# Antibody Fv variants against a TusA family sulfurtransferase

The target, a sulfurtransferase TusA family protein from Thermoprotei: MCSEEVDLRYTPISCTSHPVVRLRNVIGSLVERGVREVRVFFKAEDIPEDIMKLFLSKHGYLVKESRRLDDGSLMFIARREM

The starting antibody Fv: VH: EVQLQESGAELMKPGASVKISCKATGYTYTDYITEWIKQRPGHSLEWIGEIYSTASYAYYNEKVKGKVTFTADASSNTAYMQLSSLTSEDSAVYYCARVGRGKTYWGQGTTLTVSS VL: DIELTQSPATLSVTPGDSVSLSCRASQSVYSNLHWYQQKSHESPRLLIKYTKVRDSGIPSRFSGSGSGTDFTLSINSVETEDFGVYFCQQESGITYTFGGGTKLDIK

A model of the two together, with the target as the first chain:
Amino acid sequence: MCSEEVDLRYTPISCTSHPVVRLRNVIGSLVERGVREVRVFFKAEDIPEDIMKLFLSKHGYLVKESRRLDDGSLMFIARREM
Amino acid sequence: EVQLQESGAELMKPGASVKISCKATGYTYTDYITEWIKQRPGHSLEWIGEIYSTASYAYYNEKVKGKVTFTADASSNTAYMQLSSLTSEDSAVYYCARVGRGKTYWGQGTTLTVSS
Amino acid sequence: DIELTQSPATLSVTPGDSVSLSCRASQSVYSNLHWYQQKSHESPRLLIKYTKVRDSGIPSRFSGSGSGTDFTLSINSVETEDFGVYFCQQESGITYTFGGGTKLDIK
Repeated sequence: MCSEEVDLRYTPISCTSHPVVRLRNVIGSLVERGVREVRVFFKAEDIPEDIMKLFLSKHGYLVKESRRLDDGSLMFIARREM
Repeated sequence: EVQLQESGAELMKPGASVKISCKATGYTYTDYITEWIKQRPGHSLEWIGEIYSTASYAYYNEKVKGKVTFTADASSNTAYMQLSSLTSEDSAVYYCARVGRGKTYWGQGTTLTVSS
Repeated sequence: DIELTQSPATLSVTPGDSVSLSCRASQSVYSNLHWYQQKSHESPRLLIKYTKVRDSGIPSRFSGSGSGTDFTLSINSVETEDFGVYFCQQESGITYTFGGGTKLDIK
């Protein structure tokens, strides 16, 4: 069982990609590779919690755990139902 | 049983506005993403945009900015797409689709005819 | 916008034949490439998501492959219910786009 991390909190200063676009590309790759567990780090101001849950569910990942980190950002642990 | 029921065919004049509905049954509308797709006769599919839940969190195709507005009514479990300033290029079949966990479902399509 | 070019435009086959439909993107769409089927006077139906993952209820004779810019939908042993138009769609860019379609006709 593979577990992968996706950290949306860090964007290169020259990058103009919308966080949702970056998330689409990463998650699509994970689904293709059959990754069963993902840990997503994000700021609620960038992507609201409910929107992140819907997005992950679209890709077959159910959020099983949510944690608030020391810097106020969030981490979701989501698992693919198969 | 999951079903998306779209409103009936519309015959409109140029310059008018129309609101197309997509009523969901068998699931709660706010638990999924709704996609809106346009198809002109003999043409491919064209993505109009998507809305996450009933929130104002939506993404529109840049080409339809200012023409299309998504809304929703939680009490009736229905999504809406309004098109304004209609032209003949808006004549098409319009689909709503539910995407999210599990199978993808499509509405039956709403035919819009814009003629003078 | 990311352009998707499908080839061939029309493919005529006899039931039982195996076929491959091509979709080429103008820039990398990573694995965010999906395939839809649309029969005459019907709503589109999702077949394959994320390059190679069949949607629920899709027969195993449908499979997808490719990555980046070059993608293929394969149908092993075409059945009479498979005739129709097949579209590829990308969800990598801000604007999702569809290919022009490949019509699968009976010979």

The site lay mainly on two helical stretches of the target, one carrying R24, N25, G28, V31 and E32, the other I51, L54, F55, S57, K58 and H59. The starting light chain (LC) mostly faced the first and the heavy chain (HC) the second. HC E35, HC E50 and LC E91 formed salt bridges with K58, while HC R101 paired with E81 in a target loop.

Binder residues always carry HC or LC here, and unprefixed residues are the target's. Numbering runs sequentially along each chain, without an antibody numbering scheme. All structures and binding effects were predicted by computation, and none is an experimental finding. Each variant was compared with the parent sequence, meaning the best design up to that point.

## HC A55->S and HC G100->V

According to the prediction, the variant with HC A55->S and HC G100->V bound worse than the parent sequence. HC S55 only grazed I51. In CDR-H3, valine lost the glycine's faint contact with S57 and K58, and neighboring HC R101 stopped packing against S57. A branched side chain may have distorted this loop, though neither change was tested alone.

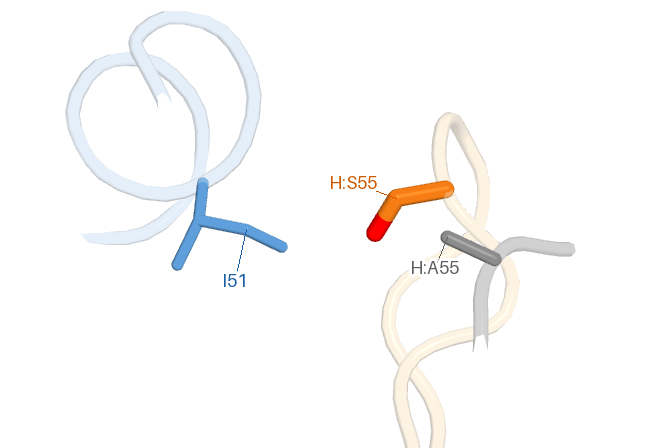
HC A55->S near I51, with the old side chain gray, the new one orange and target residues blue. Here and below, any dashes link polar atoms that lie close in one sampled model; the description keeps to bonds found in a majority of the models.

## LC S92->A and LC G93->T

LC S92->A with LC G93->T seemed, in the model, to diminish affinity. In CDR-L3, the serine had hydrogen-bonded to N25 and the glycine backbone to R24. Both bonds gave way to glancing contacts. Alanine lacks a hydroxyl, and threonine cannot adopt every backbone shape open to glycine, so either could have contributed.

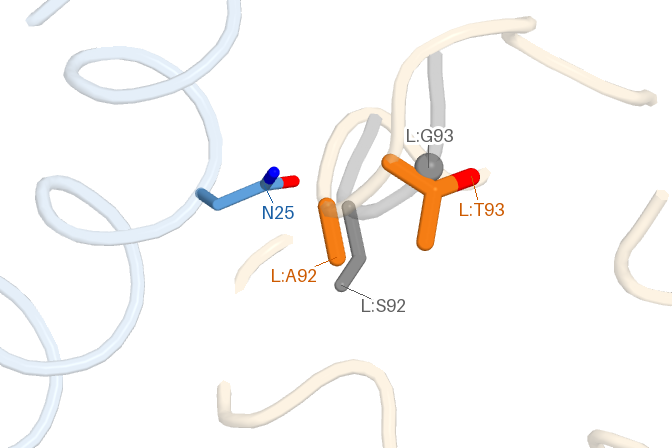
LC S92->A and LC G93->T near N25, with the old binder laid onto the new pose.

## HC Y59->R, LC Y30->S and LC Y96->K

Against the target, the variant with HC Y59->R, LC Y30->S and LC Y96->K was predicted to perform far worse. It could not be placed reliably, so only the old contacts offered clues. HC Y59 had brushed V20, LC Y30 had rested against N25, and LC Y96 had both packed against and hydrogen-bonded to R24. Lysine beside that arginine plausibly introduced repulsion.

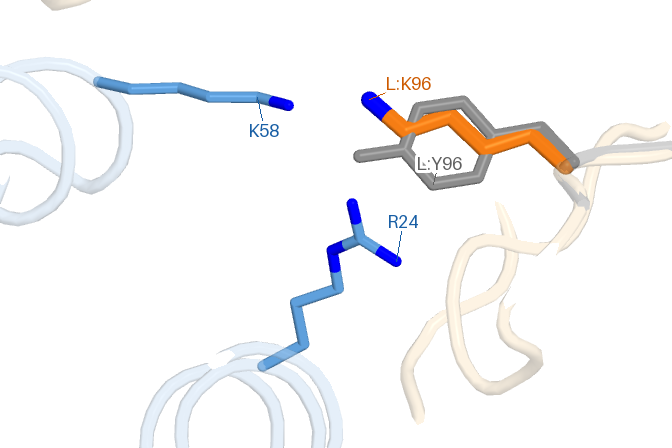
LC Y96->K with R24 and K58, the variant laid onto the parent's pose.

## HC I33->V and LC T51->I

The model had the variant with HC I33->V and LC T51->I binding better, and it became the parent sequence. The smaller HC V33 still packed against L54 and K58. In CDR-L2, isoleucine turned a marginal contact with E32 into packing, which LC Y50 joined. That added contact may have outweighed the loss of the HC E50 salt bridge to R24 and the LC S31 hydrogen bond to G28.

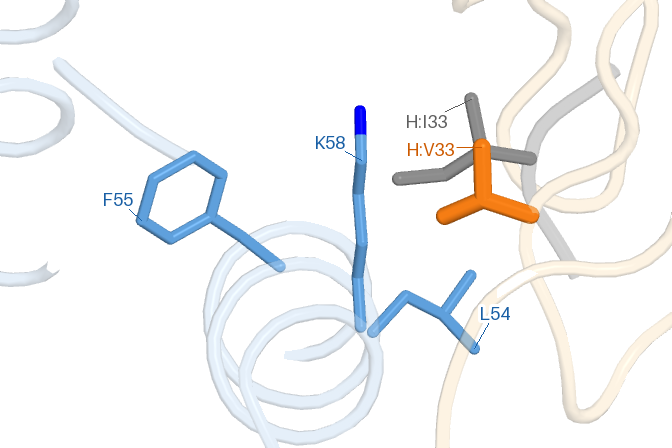
HC I33->V beside L54, F55 and K58.

## HC V33->K and LC E91->D

HC V33->K with LC E91->D appeared to cut predicted affinity sharply, leaving no dependable model of the complex. Both original residues had met K58, the valine by packing and the glutamate through a salt bridge. Lysine would bring a like charge close to K58, while the shorter aspartate might not reach it.

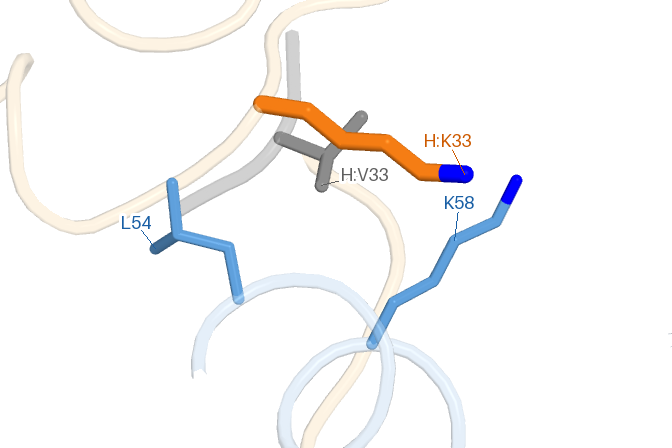
HC V33->K with L54 and K58, the variant laid onto the parent's pose.

## HC E35->Y and LC S92->Y

The variant with HC E35->Y and LC S92->Y performed worse than the parent sequence in the prediction. HC Y35 packed against K58 and hydrogen-bonded to it, but offered no opposite charge. LC Y92 lay against N25 without serine's hydrogen bond, and LC N32 lost its bond to N25 too. A new salt bridge between LC K52 and E32 apparently did not compensate.

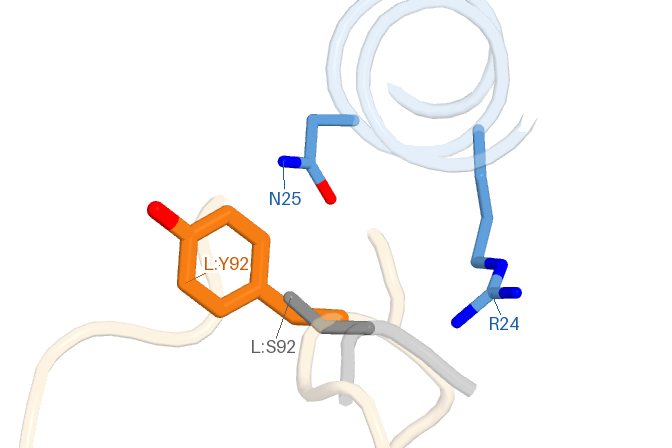
LC S92->Y beside R24 and N25.

## HC D31->N, HC Y52->Q and HC Y57->H

According to the prediction, the variant with HC D31->N, HC Y52->Q and HC Y57->H bound worse. The two CDR-H2 tyrosines had covered a hydrophobic patch of P48, I51, L54 and F55. HC Q52 retained only L54, and HC H57 only I51. The reduced coverage probably mattered, even though HC N31 settled against L54 and CDR-H3 gained backbone hydrogen bonds to S57.

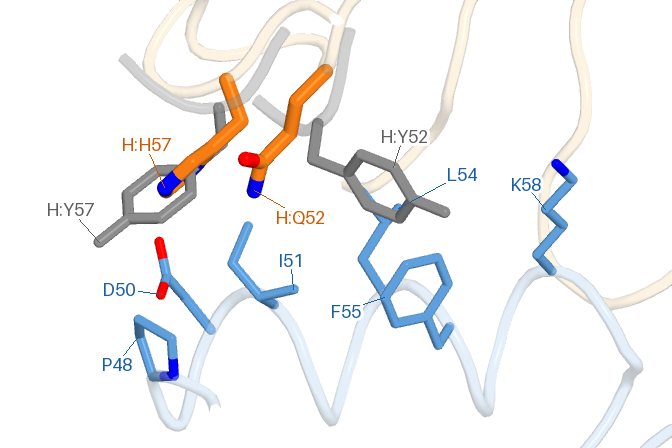
HC Y52->Q and HC Y57->H with P48, D50, I51, L54, F55 and K58.

## HC Y57->F and LC Y50->T

HC Y57->F with LC Y50->T seemed to weaken computed affinity greatly. Phenylalanine preserved the packing against P48 and I51. Threonine still met G28, V31 and E32, but lost both the packing and the hydrogen bond that LC Y50 had made with H59. LC I51 also slipped off E32. The contacts suggested that the shorter LC side chain was the likelier cause.

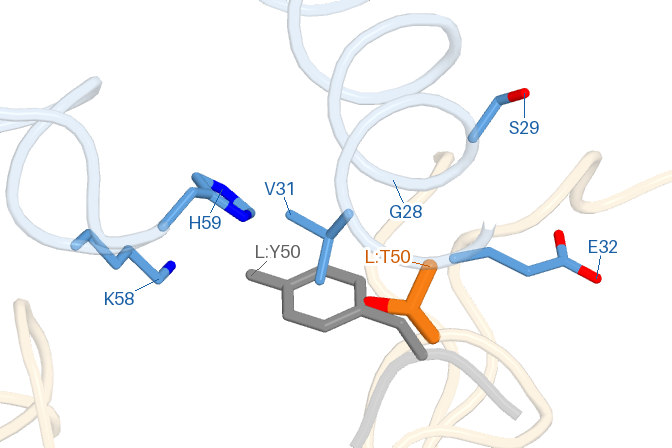
LC Y50->T with G28, S29, V31, E32, K58 and H59.

## HC A55->S and LC V53->I

Against the target, the variant with HC A55->S and LC V53->I was predicted to perform better, and both changes were carried forward. HC position 55 made no lasting contact before or after. LC V53 had only skimmed V31 and E32, whereas the longer isoleucine packed against V31. This hydrophobic pairing offered the simplest explanation, although it was not isolated.

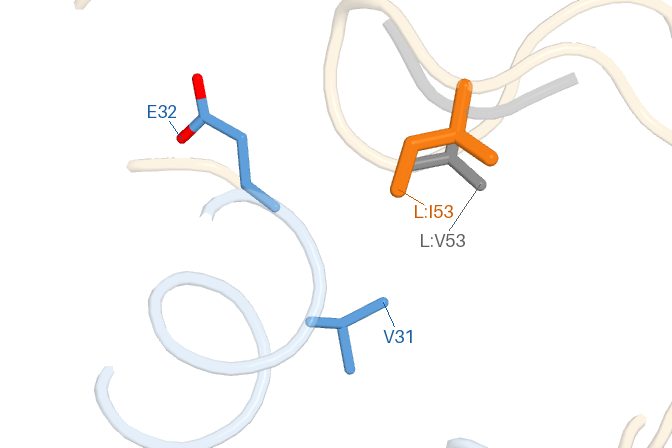
LC V53->I beside V31 and E32.

## HC D31->G, HC T54->N and HC Y59->P

In the prediction, the variant with HC D31->G, HC T54->N and HC Y59->P bound better, making it the new parent sequence. The changed residues explained little: HC G31 and HC N54 just brushed the target, and HC position 59 stayed clear. Elsewhere, HC R101 and HC G102 gained backbone hydrogen bonds to S57, while HC Y57 left P48. The benefit may have come indirectly from repositioned loops.

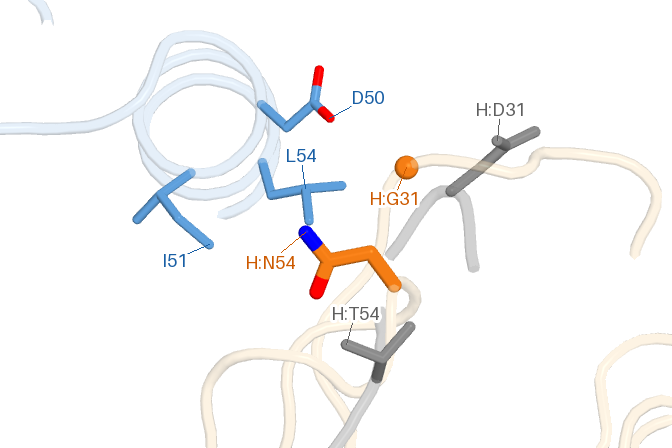
HC D31->G and HC T54->N near D50, I51 and L54.

## HC Y52->D and LC S31->G

HC Y52->D with LC S31->G seemed to leave predicted affinity intact. Aspartate kept contact with L54 but gave up I51 and F55. Glycine lost serine's packing against S29 and E32 and its hydrogen bond to E32, and the newly gained bonds to S57 disappeared. However, HC Y57 took up L54 and F55, and HC V33 also met L54, perhaps covering for the missing ring.

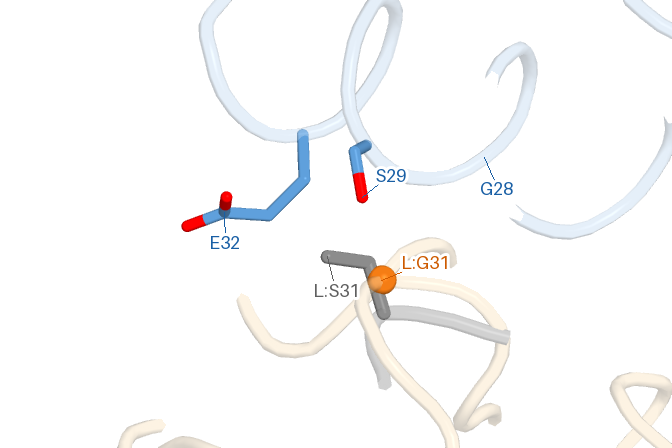
LC S31->G beside G28, S29 and E32.

## HC T30->V and LC S31->G

The variant with HC T30->V and LC S31->G performed on par with the parent sequence in the model, so it was not kept. HC position 30 had no stable contact either way. LC G31 again only grazed G28, S29 and E32, while LC K52 gained a salt bridge to E32. Serine thus looked dispensable here, despite its hydrogen bond.

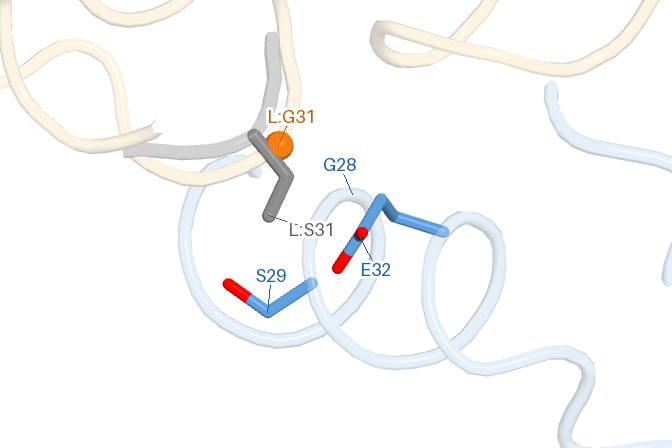
LC S31->G near G28, S29 and E32, in the variant that also carried HC T30->V.

## HC G31->Q, HC Y57->Q and LC Y30->E

According to the prediction, the variant with HC G31->Q, HC Y57->Q and LC Y30->E bound worse. HC Q31 remained peripheral, and LC E30 lay against N25 as tyrosine had. HC Q57, however, lost I51, and CDR-H3 lost its recently acquired bonds to S57. A flexible polar side chain was probably a poor substitute for a ring beside isoleucine.

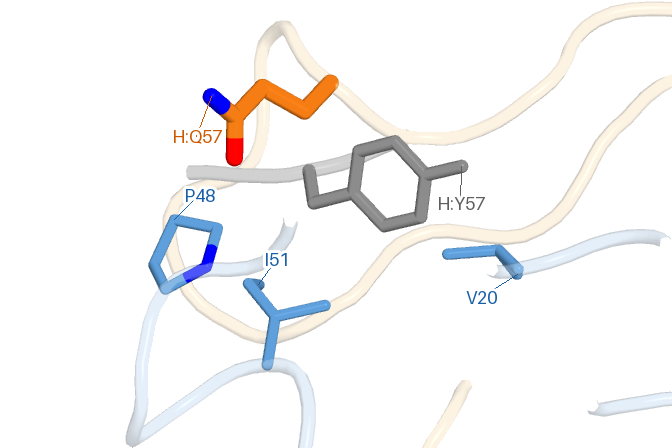
HC Y57->Q with V20, P48 and I51.

## HC V33->N and LC S92->F

HC V33->N with LC S92->F appeared to diminish modelled affinity greatly. Asparagine hardly reached K58, where valine had supplied nonpolar packing. Phenylalanine, like tyrosine earlier, lay against N25 while the hydrogen bonds to it from LC position 92 and LC N32 vanished. LC Y50 and LC I51 also left E32, suggesting that the disturbance spread across the light chain.

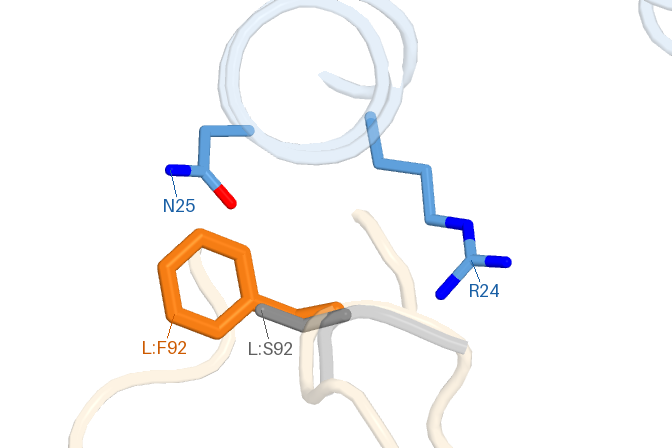
LC S92->F beside R24 and N25.

## HC G31->S, HC E35->M and LC Y96->K

Against the target, the variant with HC G31->S, HC E35->M and LC Y96->K was predicted to perform far worse. HC S31 gained a backbone hydrogen bond to S57, but methionine lost the salt bridge to K58. LC Y96 had hydrogen-bonded to both R24 and K58, and lysine instead put positive charge near them. Removing an acid while adding a base probably made this region repulsive.

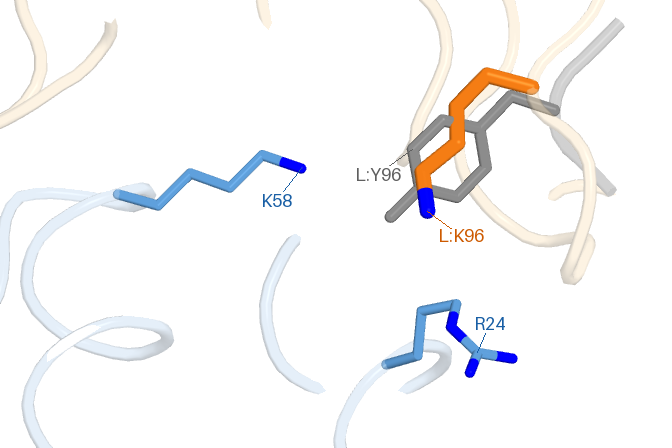
LC Y96->K beside R24 and K58.

## HC Y52->R, HC G102->S and LC G93->M

The model had the variant with HC Y52->R, HC G102->S and LC G93->M binding far worse, with no trustworthy placement on the target. HC Y52 had covered I51, L54 and F55, and arginine there would add positive charge near K58. The backbones of HC G102 and LC G93 had bonded to S57 and R24 respectively, and side chains might have strained either loop.

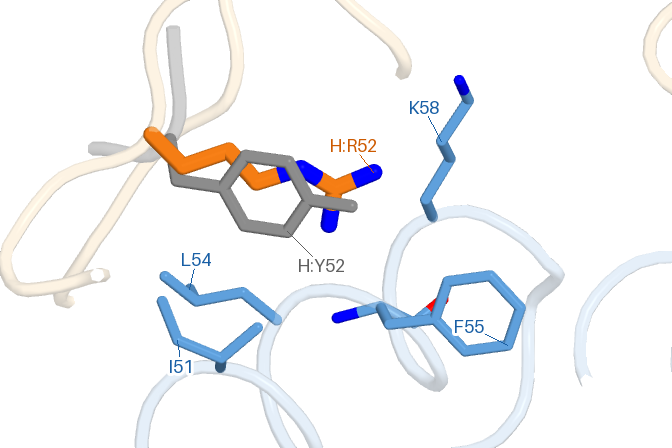
HC Y52->R with I51, L54, F55 and K58, the variant laid onto the parent's pose.

## The final design

The best design overall: VH: EVQLQESGAELMKPGASVKISCKATGYTYTGYVTEWIKQRPGHSLEWIGEIYSNSSYAPYNEKVKGKVTFTADASSNTAYMQLSSLTSEDSAVYYCARVGRGKTYWGQGTTLTVSS VL: DIELTQSPATLSVTPGDSVSLSCRASQSVYSNLHWYQQKSHESPRLLIKYIKIRDSGIPSRFSGSGSGTDFTLSINSVETEDFGVYFCQQESGITYTFGGGTKLDIK

It combined HC D31->G, HC I33->V, HC T54->N, HC A55->S, HC Y59->P, LC T51->I and LC V53->I. It was predicted to bind far better than the starting Fv, through a confidently modelled interface.

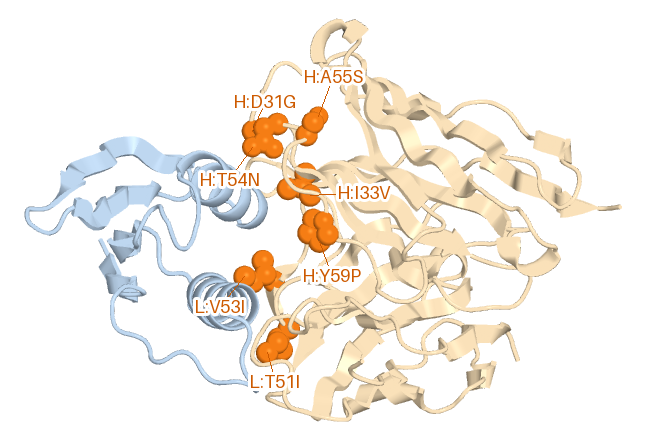
The final complex, with the target pale blue, the binder pale orange and side chains differing from the start as orange spheres.

## What this target wants from a binder

Because changes came in groups, these preferences are inferences. Around R24 and K58, the predictions favored acids at HC E35 and HC E50, a compact hydrophobic residue at HC position 33, and retention of LC E91 and LC Y96. Every variant that added lysine or arginine fared far worse.

Near N25 and R24, they favored small residues: the hydrogen-bonding LC S92 and LC N32, and glycine at LC position 93. Variants with aromatic rings at LC position 92 lost hydrogen bonds to N25.

In CDR-L2, they favored LC Y50 reaching H59, with isoleucines at LC positions 51 and 53 against E32 and V31. The I51, L54 and F55 patch suited aromatic cover from HC Y52 and HC Y57, though aspartate at HC position 52 was tolerated when HC Y57 filled in. In CDR-H3, the favored design kept glycines around HC R101, letting the backbone meet S57 while the arginine paired with E81.

Overall, the predictions favored modest hydrophobic additions at the rim, while avoiding positive charge or disrupted hydrogen bonds around R24, N25 and K58.